# Fitting a minibinder to the QdtA cupin domain

This site poses a mixed chemical problem: aromatic and aliphatic side chains that favor burial lie beside arginines and exposed strand backbone that need water or polar partners. The target is the sugar 3,4-ketoisomerase QdtA cupin domain-containing protein from Adhaeribacter, and the binder has 63 residues. Nothing is measured in a lab; structures and outcomes alike are computed.

Target sequence: MLEPRIWEPEPVLFAADFAGDKNRGYLVSTQQAANLPFTIRRVFWSFGMREDLNKGEHAHRLDQKILVALQGQVVIQTETTQIRQFNLDSPFQALYVPALCWIKLRYSPASILLAFSSTDYAEADYIRNYAEFKQLRQLRNL

Starting binder: MSLSEEEAKEMMEEAREMKKEAKEEGDEEKRSEAILMAAFAVVNLVFVGALPNYPGDFDAEDF

Co-folded model of the target and the binder:
């Protein structure tokens, strides 16, 4: 039995294995999910992205995400109090992205990104204006 | 051992039905299980090189 992980409201890489294997399969994935900082409401995946485009460029008011590069490399820049950069290049590592974290992503050719979200899609949850993002964090003393 | 392509596709279809049932029943726990089942299937499809054949369809979001 694993001790519960304490999740700070900051982006962090962690080891994860959502693939499992035929003998342990789906059960392994559900056991890993039980240690996440949120109950998963959505799953989606992205592929076919152009390498020369920045994607993301937003934050979420409430939504949290877990990101896994299933194939290729996805470079993710995050901003909370500080700016960090993460290279997702293994399906056995994941990036936790808290609410109120500005992200930008760049995909390598043929990369595939798997994402879990804590909320249903809601456009009202997006913060697409960077100045608004910074103002909101300051108002919340973040 | 990971799932075969055929097994992963079957699991994806099962997840879709489970999600539909969960919506009809208002069962959030079942919905969450369906989502994890779909994720497991997707990971295994990628391992066998099949994923361009499976566009995302549990909920869409652009990054």

Each variant mutates the binder and is compared with the parent sequence, the best design up to that point.

## Variant 1

p.Phe63Gln is likely an improvement. Neither side chain at this C-terminal position holds a steady target contact, so any benefit is probably indirect. Elsewhere, binder Gly56 gains a backbone hydrogen bond with target Trp45. Gln63 enters the parent sequence.

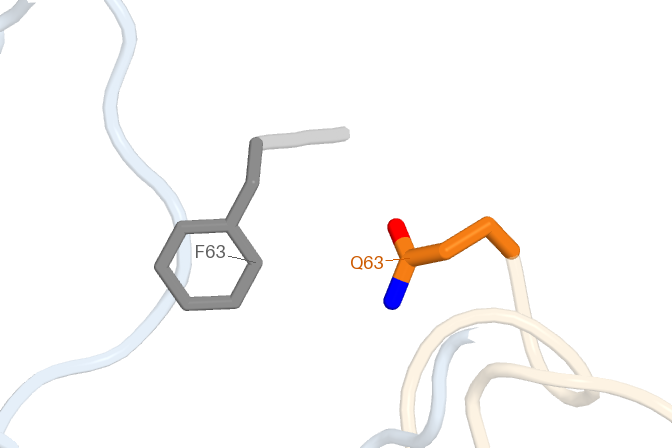
p.Phe63Gln, with the old binder laid onto the new pose, in the close-up colors of gray for old, orange for new and blue for target residues, none of which is near enough to draw here. Dashes in these pictures mark polar contacts in a single prediction; the text follows the consensus of the predictions, so the two can differ.

## Variant 2

I'd call p.Met1Leu a predicted loser for binding. The binder's first residue keeps its backbone hydrogen bond with target Lys22 but stops packing against it. Branched leucine may follow the lysine less well than flexible methionine, which stays.

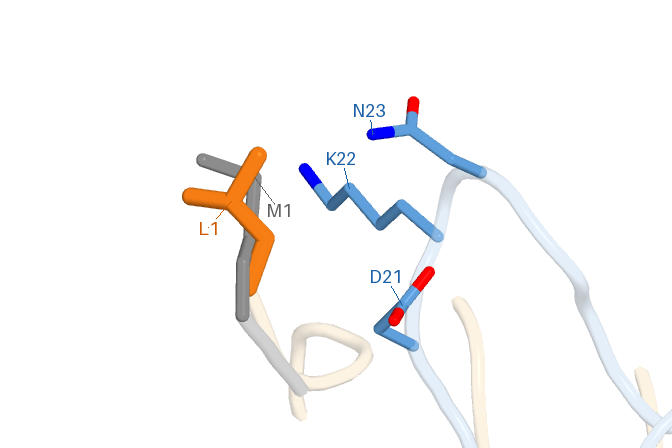
p.Met1Leu beside target Asp21, Lys22 and Asn23.

## Variant 3

What p.Asp57Phe does, basically, is sharply reduce predicted binding. In the binder's C-terminal loop, Asp57 forms a salt bridge with target Arg42 and rests against target Phe44. Phenylalanine cannot supply that charge, which may be why no reliable pose emerges. Asp57 is retained.

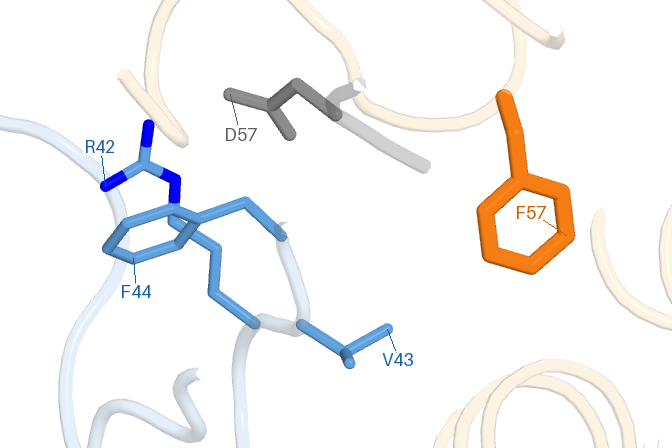
p.Asp57Phe, laid onto the parent's pose, near target Arg42, Val43 and Phe44.

## Variant 4

p.Leu3Phe with p.Ser32Asp may render the binder less potent than the parent sequence. Binder position 3 loses its faint touch on target Lys22, while Asp32 in helix 2, like the serine, only grazes target Thr39 and Ile40. Nearby, binder Arg31 loses its hydrogen bond to the target Arg41 backbone, and binder Ile35 leaves target Ile40. Either mutation could be responsible, and neither is kept.

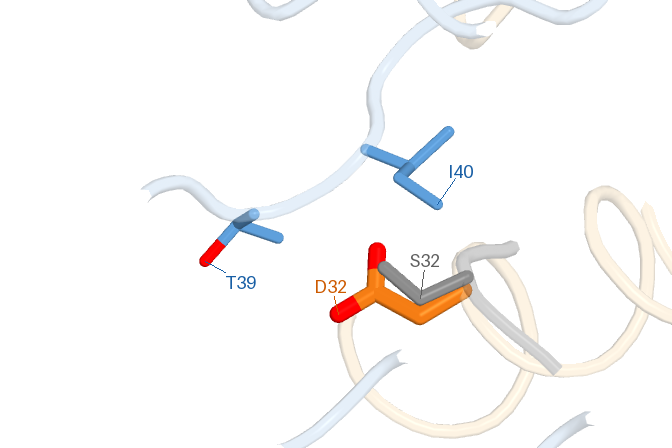
p.Ser32Asp beside target Thr39 and Ile40.

## Variant 5

With p.Val43Phe, the binder is expected to bind less tightly. Its valine, in helix 2, sits against target Ala19 and Leu70; the ring keeps Ala19 but trades Leu70 for Pro91. Neighboring contacts shift too, suggesting that the extra bulk reseats the helix. Valine stays.

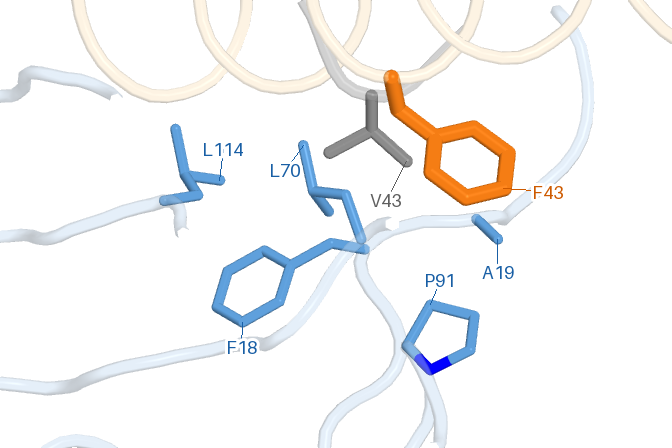
p.Val43Phe among target Phe18, Ala19, Leu70, Pro91 and Leu114.

## Variant 6

p.Leu51Ile and p.Phe58Met, applied together, yield a much looser binder in prediction, with no dependable placement. In the parent's loop, Leu51 lies against target Trp45, while Phe58 packs on target Val43 and shares a backbone hydrogen bond with it. Both replacements are hydrophobic, so shape may matter at one or both positions. The pair is dropped.

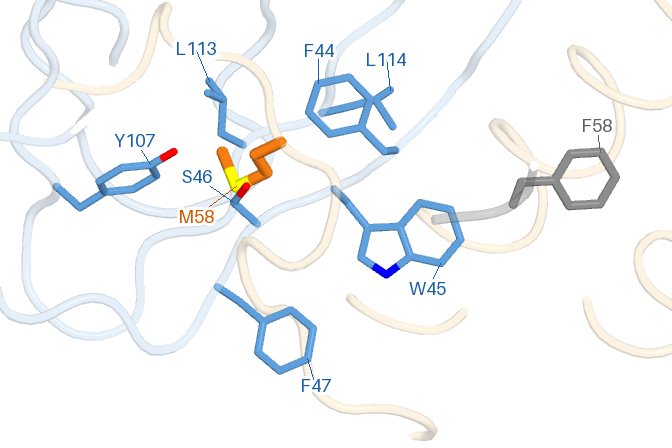
p.Phe58Met, laid onto the parent's pose, near target Phe44, Trp45 and Leu114.

## Variant 7

p.Asn44Trp with p.Phe47Ile is likely a major setback. Late in helix 2, binder Asn44 just brushes target Ala19, and binder Phe47 covers target Ala19 and Pro91. The variant finds no convincing pose. Crowding by tryptophan is plausible but untested alone, and the parent sequence stands.

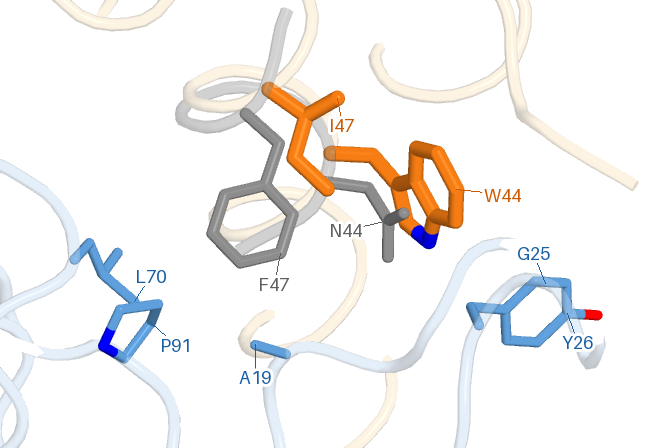
p.Asn44Trp and p.Phe47Ile near target Ala19, Tyr26, Leu70 and Pro91.

## Variant 8

I'd call p.Leu36Gln with p.Val46Ile a heavy loser for predicted binding. Both sit in helix 2, where Leu36 meets target Thr30 and Ala33, and Val46 meets target Leu70 and Ile112. Added polarity at the first or added bulk at the second could explain why the pose becomes uncertain. Neither is kept.

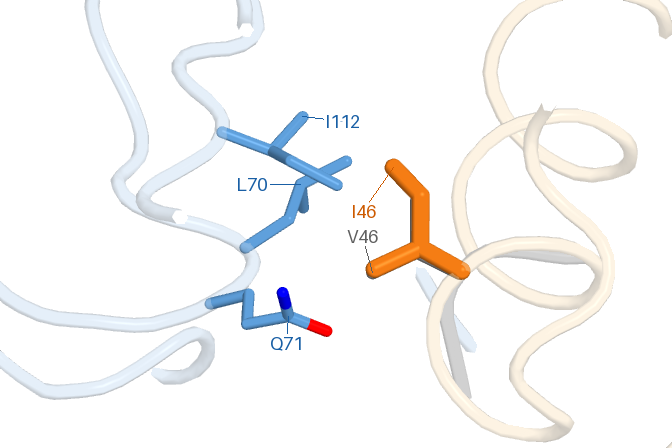
p.Val46Ile, laid onto the parent's pose, near target Leu70, Gln71 and Ile112.

## Variant 9

What p.Met1Asn and p.Glu33Leu do together is greatly weaken modelled binding, leaving no trustworthy pose. In the parent, Met1 packs and hydrogen-bonds with target Lys22, and Glu33 in helix 2 has a backbone-mediated hydrogen bond to target Tyr26. I cannot separate the two effects, and both mutations are discarded.

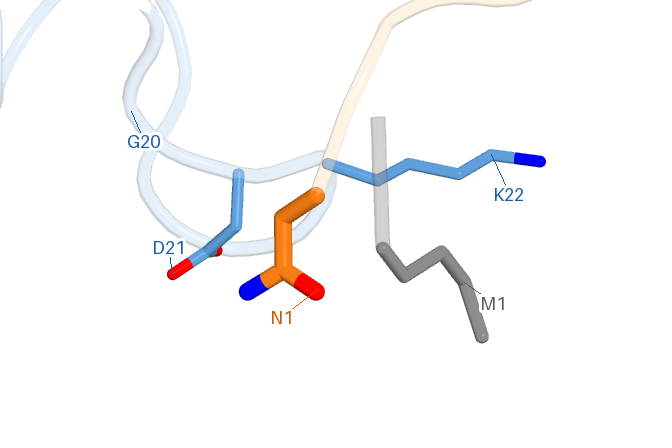
p.Met1Asn, laid onto the parent's pose, near target Gly20, Asp21 and Lys22.

## Variant 10

p.Leu36Met with p.Phe58Ile may leave the binder less potent. Binder Met36 keeps target Thr30 and Ala33 and adds Phe18, Ser29 and Phe116. Binder Ile58, however, gives up phenylalanine's packing and backbone bond with target Val43 and only skims target Trp45. I suspect the loop's loss dominates, though neither mutation is isolated. The parent sequence stands.

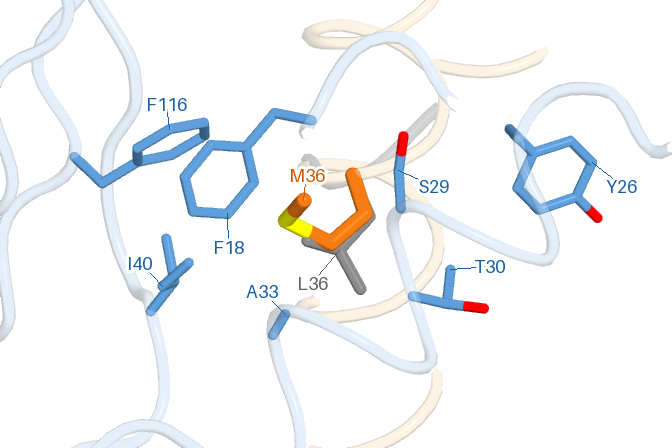
p.Leu36Met among target Phe18, Ser29, Thr30, Ala33 and Phe116.

## Variant 11

With p.Ile35Phe and p.Met37Gln, the binder is expected to bind far less tightly, and its position becomes unresolved. In the parent's helix 2, Ile35 fits against target Ile40, Arg41 and Val43, and Met37 against target Tyr26. A ring may overfill the first site, or an amide may suit the second poorly. Both are dropped.

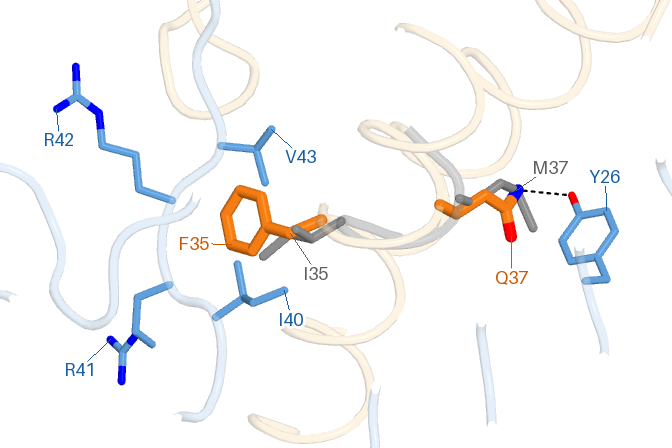
p.Ile35Phe and p.Met37Gln near target Tyr26, Ile40, Arg41 and Val43.

## Variant 12

p.Val46Pro and p.Gly56Leu, applied to this binder, yield a far looser predicted complex with no credible pose. Proline removes a helical backbone NH where Val46 meets target Leu70 and Ile112. Leucine restricts the loop where Gly56 hydrogen-bonds to the target Trp45 backbone. Either could distort the binder, and neither is kept.

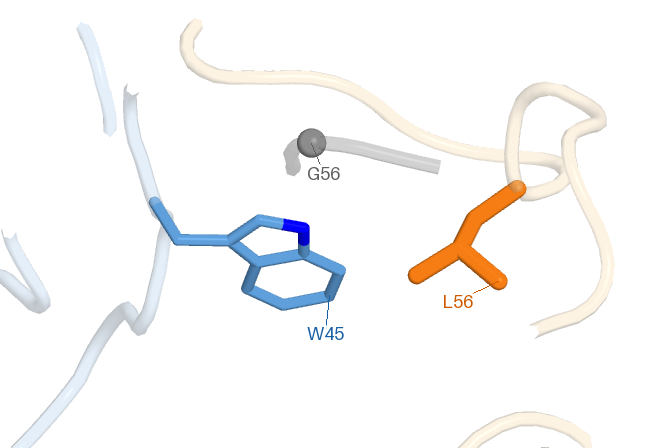
p.Gly56Leu, laid onto the parent's pose, beside target Trp45.

## Variant 13

p.Phe47Lys with p.Pro52Asp is likely an improvement. Binder Lys47 abandons the ring's contacts with target Ala19 and Pro91, while Asp52 in the loop, like the proline, barely reaches target Phe47. Elsewhere, binder Ser32 gains a hydrogen bond to the target Ile40 backbone, binder Ile35 reaches target Phe116, and binder Phe40 reaches target Asp21. The helix may simply settle better. Both mutations join the parent sequence.

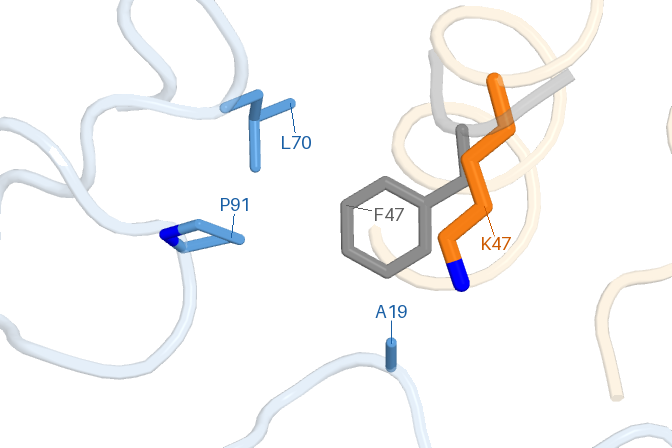
p.Phe47Lys near target Ala19, Leu70 and Pro91.

## Variant 14

I'd call p.Glu7Asp with p.Ile35Val neutral for predicted binding. In helix 1, the shorter acid loses a marginal contact with target Lys22. Binder Val35 keeps target Ile40, Arg42 and Val43 but releases Arg41 and Phe116, so a smaller branched residue seems tolerable. The parent sequence is unchanged.

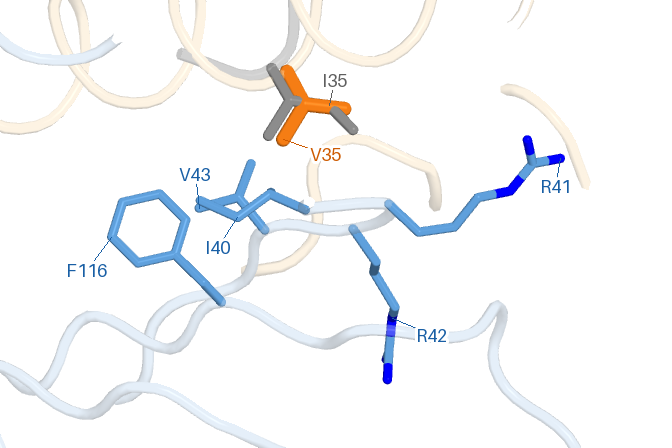
p.Ile35Val among target Ile40, Arg41, Arg42, Val43 and Phe116.

## Variant 15

What p.Glu7Leu and p.Ser32Leu do is reduce predicted binding substantially. Binder Leu32 exchanges serine's hydrogen bond to the target Ile40 backbone for packing on target Thr30 and Ile40, possibly displacing binder Leu36, which loses target Ala33. Binder Leu7 has no steady contact, and binder Met1 and Leu3 lose interactions with target Lys22. Either region could be at fault, and the pair is discarded.

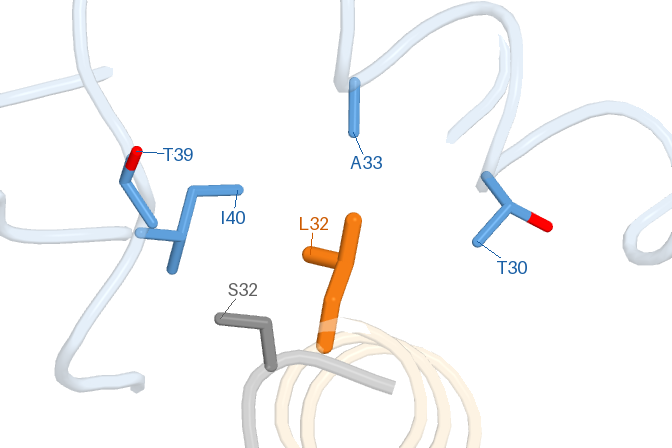
p.Ser32Leu among target Thr30, Ala33, Thr39 and Ile40.

## Variant 16

p.Leu36Ala may render the binder less potent. Alanine touches target Tyr26 but no longer reaches target Thr30 and Ala33. Binder Ser32 also loses its hydrogen bond, and the N-terminus loosens from target Lys22. This single mutation suggests that leucine's reach helps seat the helix, and Leu36 stays.

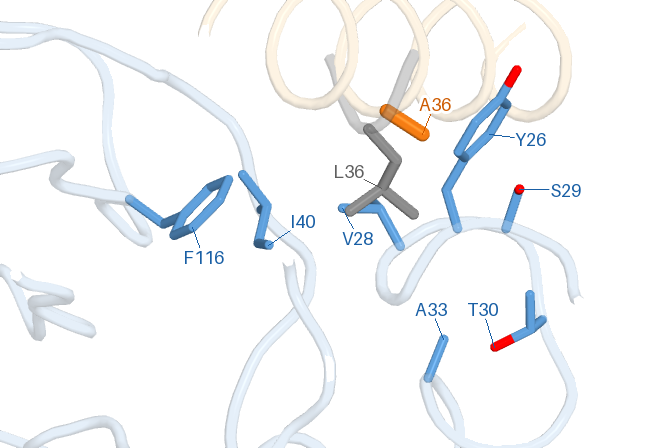
p.Leu36Ala near target Tyr26, Thr30, Ala33 and Phe116.

## Variant 17

With p.Met12Tyr and p.Arg31Tyr, the binder is expected to bind more tightly. In helix 1, Tyr12 packs against target Trp45, which methionine only grazes. In helix 2, Tyr31 still lies on target Arg41, giving up a hydrogen bond to its backbone and a salt bridge with target Asp120, but ending the like-charge contact between arginines. Aromatic packing, relieved repulsion or both may explain the gain. Both tyrosines enter the parent sequence.

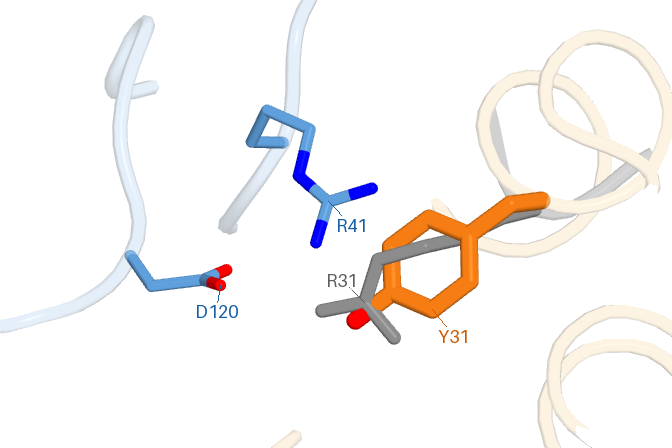
p.Arg31Tyr beside target Arg41 and Asp120.

## Variant 18

p.Ala39Pro, applied to this binder, yields much looser predicted binding and no well-defined pose. Binder Ala39 rests on target Phe116 from the middle of helix 2, where proline probably kinks the backbone. Alanine stays.

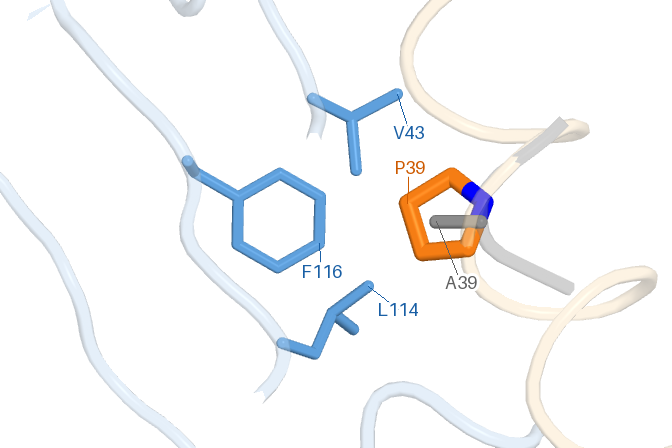
p.Ala39Pro, laid onto the parent's pose, near target Val43, Leu114 and Phe116.

## What this target wants

The best design is variant 17, carrying p.Met12Tyr, p.Arg31Tyr, p.Phe47Lys, p.Pro52Asp and p.Phe63Gln. Its modelled interface is confident, and its predicted binding is far better than the starting binder's.

Final binder: MSLSEEEAKEMYEEAREMKKEAKEEGDEEKYSEAILMAAFAVVNLVKVGALDNYPGDFDAEDQ

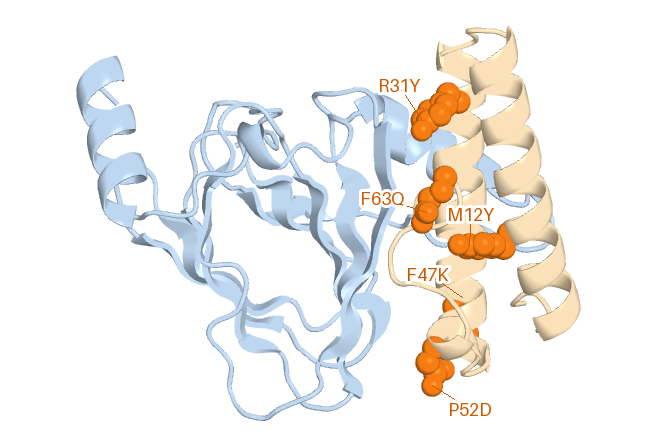
The final complex, with the target pale blue, the binder pale orange and side chains that differ from the start as orange spheres.

The predictions favor an unbroken helix 2 with closely sized hydrophobic side chains: isoleucine or valine at 35, leucine at 36, alanine at 39 and valine at 43. Binder Phe40, never mutated, covers target Ala19 and Tyr26, while binder Val46 meets target Leu70 and Ile112.

In the binder's loop, they favor an acid at 57 for target Arg42, with Gly56 and Phe58 pairing their backbones with the target strand. At the margins, they favor Met1 against target Lys22, small polar Ser32 at the target Ile40 backbone and, as a pair, Tyr12 and Tyr31 against target Trp45 and Arg41.

They disfavor proline within helix 2, a ring at binder position 43 or 57, and truncating Leu36. More hydrophobic contact is not automatically better: binder Phe47 and Phe63 both give way to polar residues in designs predicted to bind more tightly.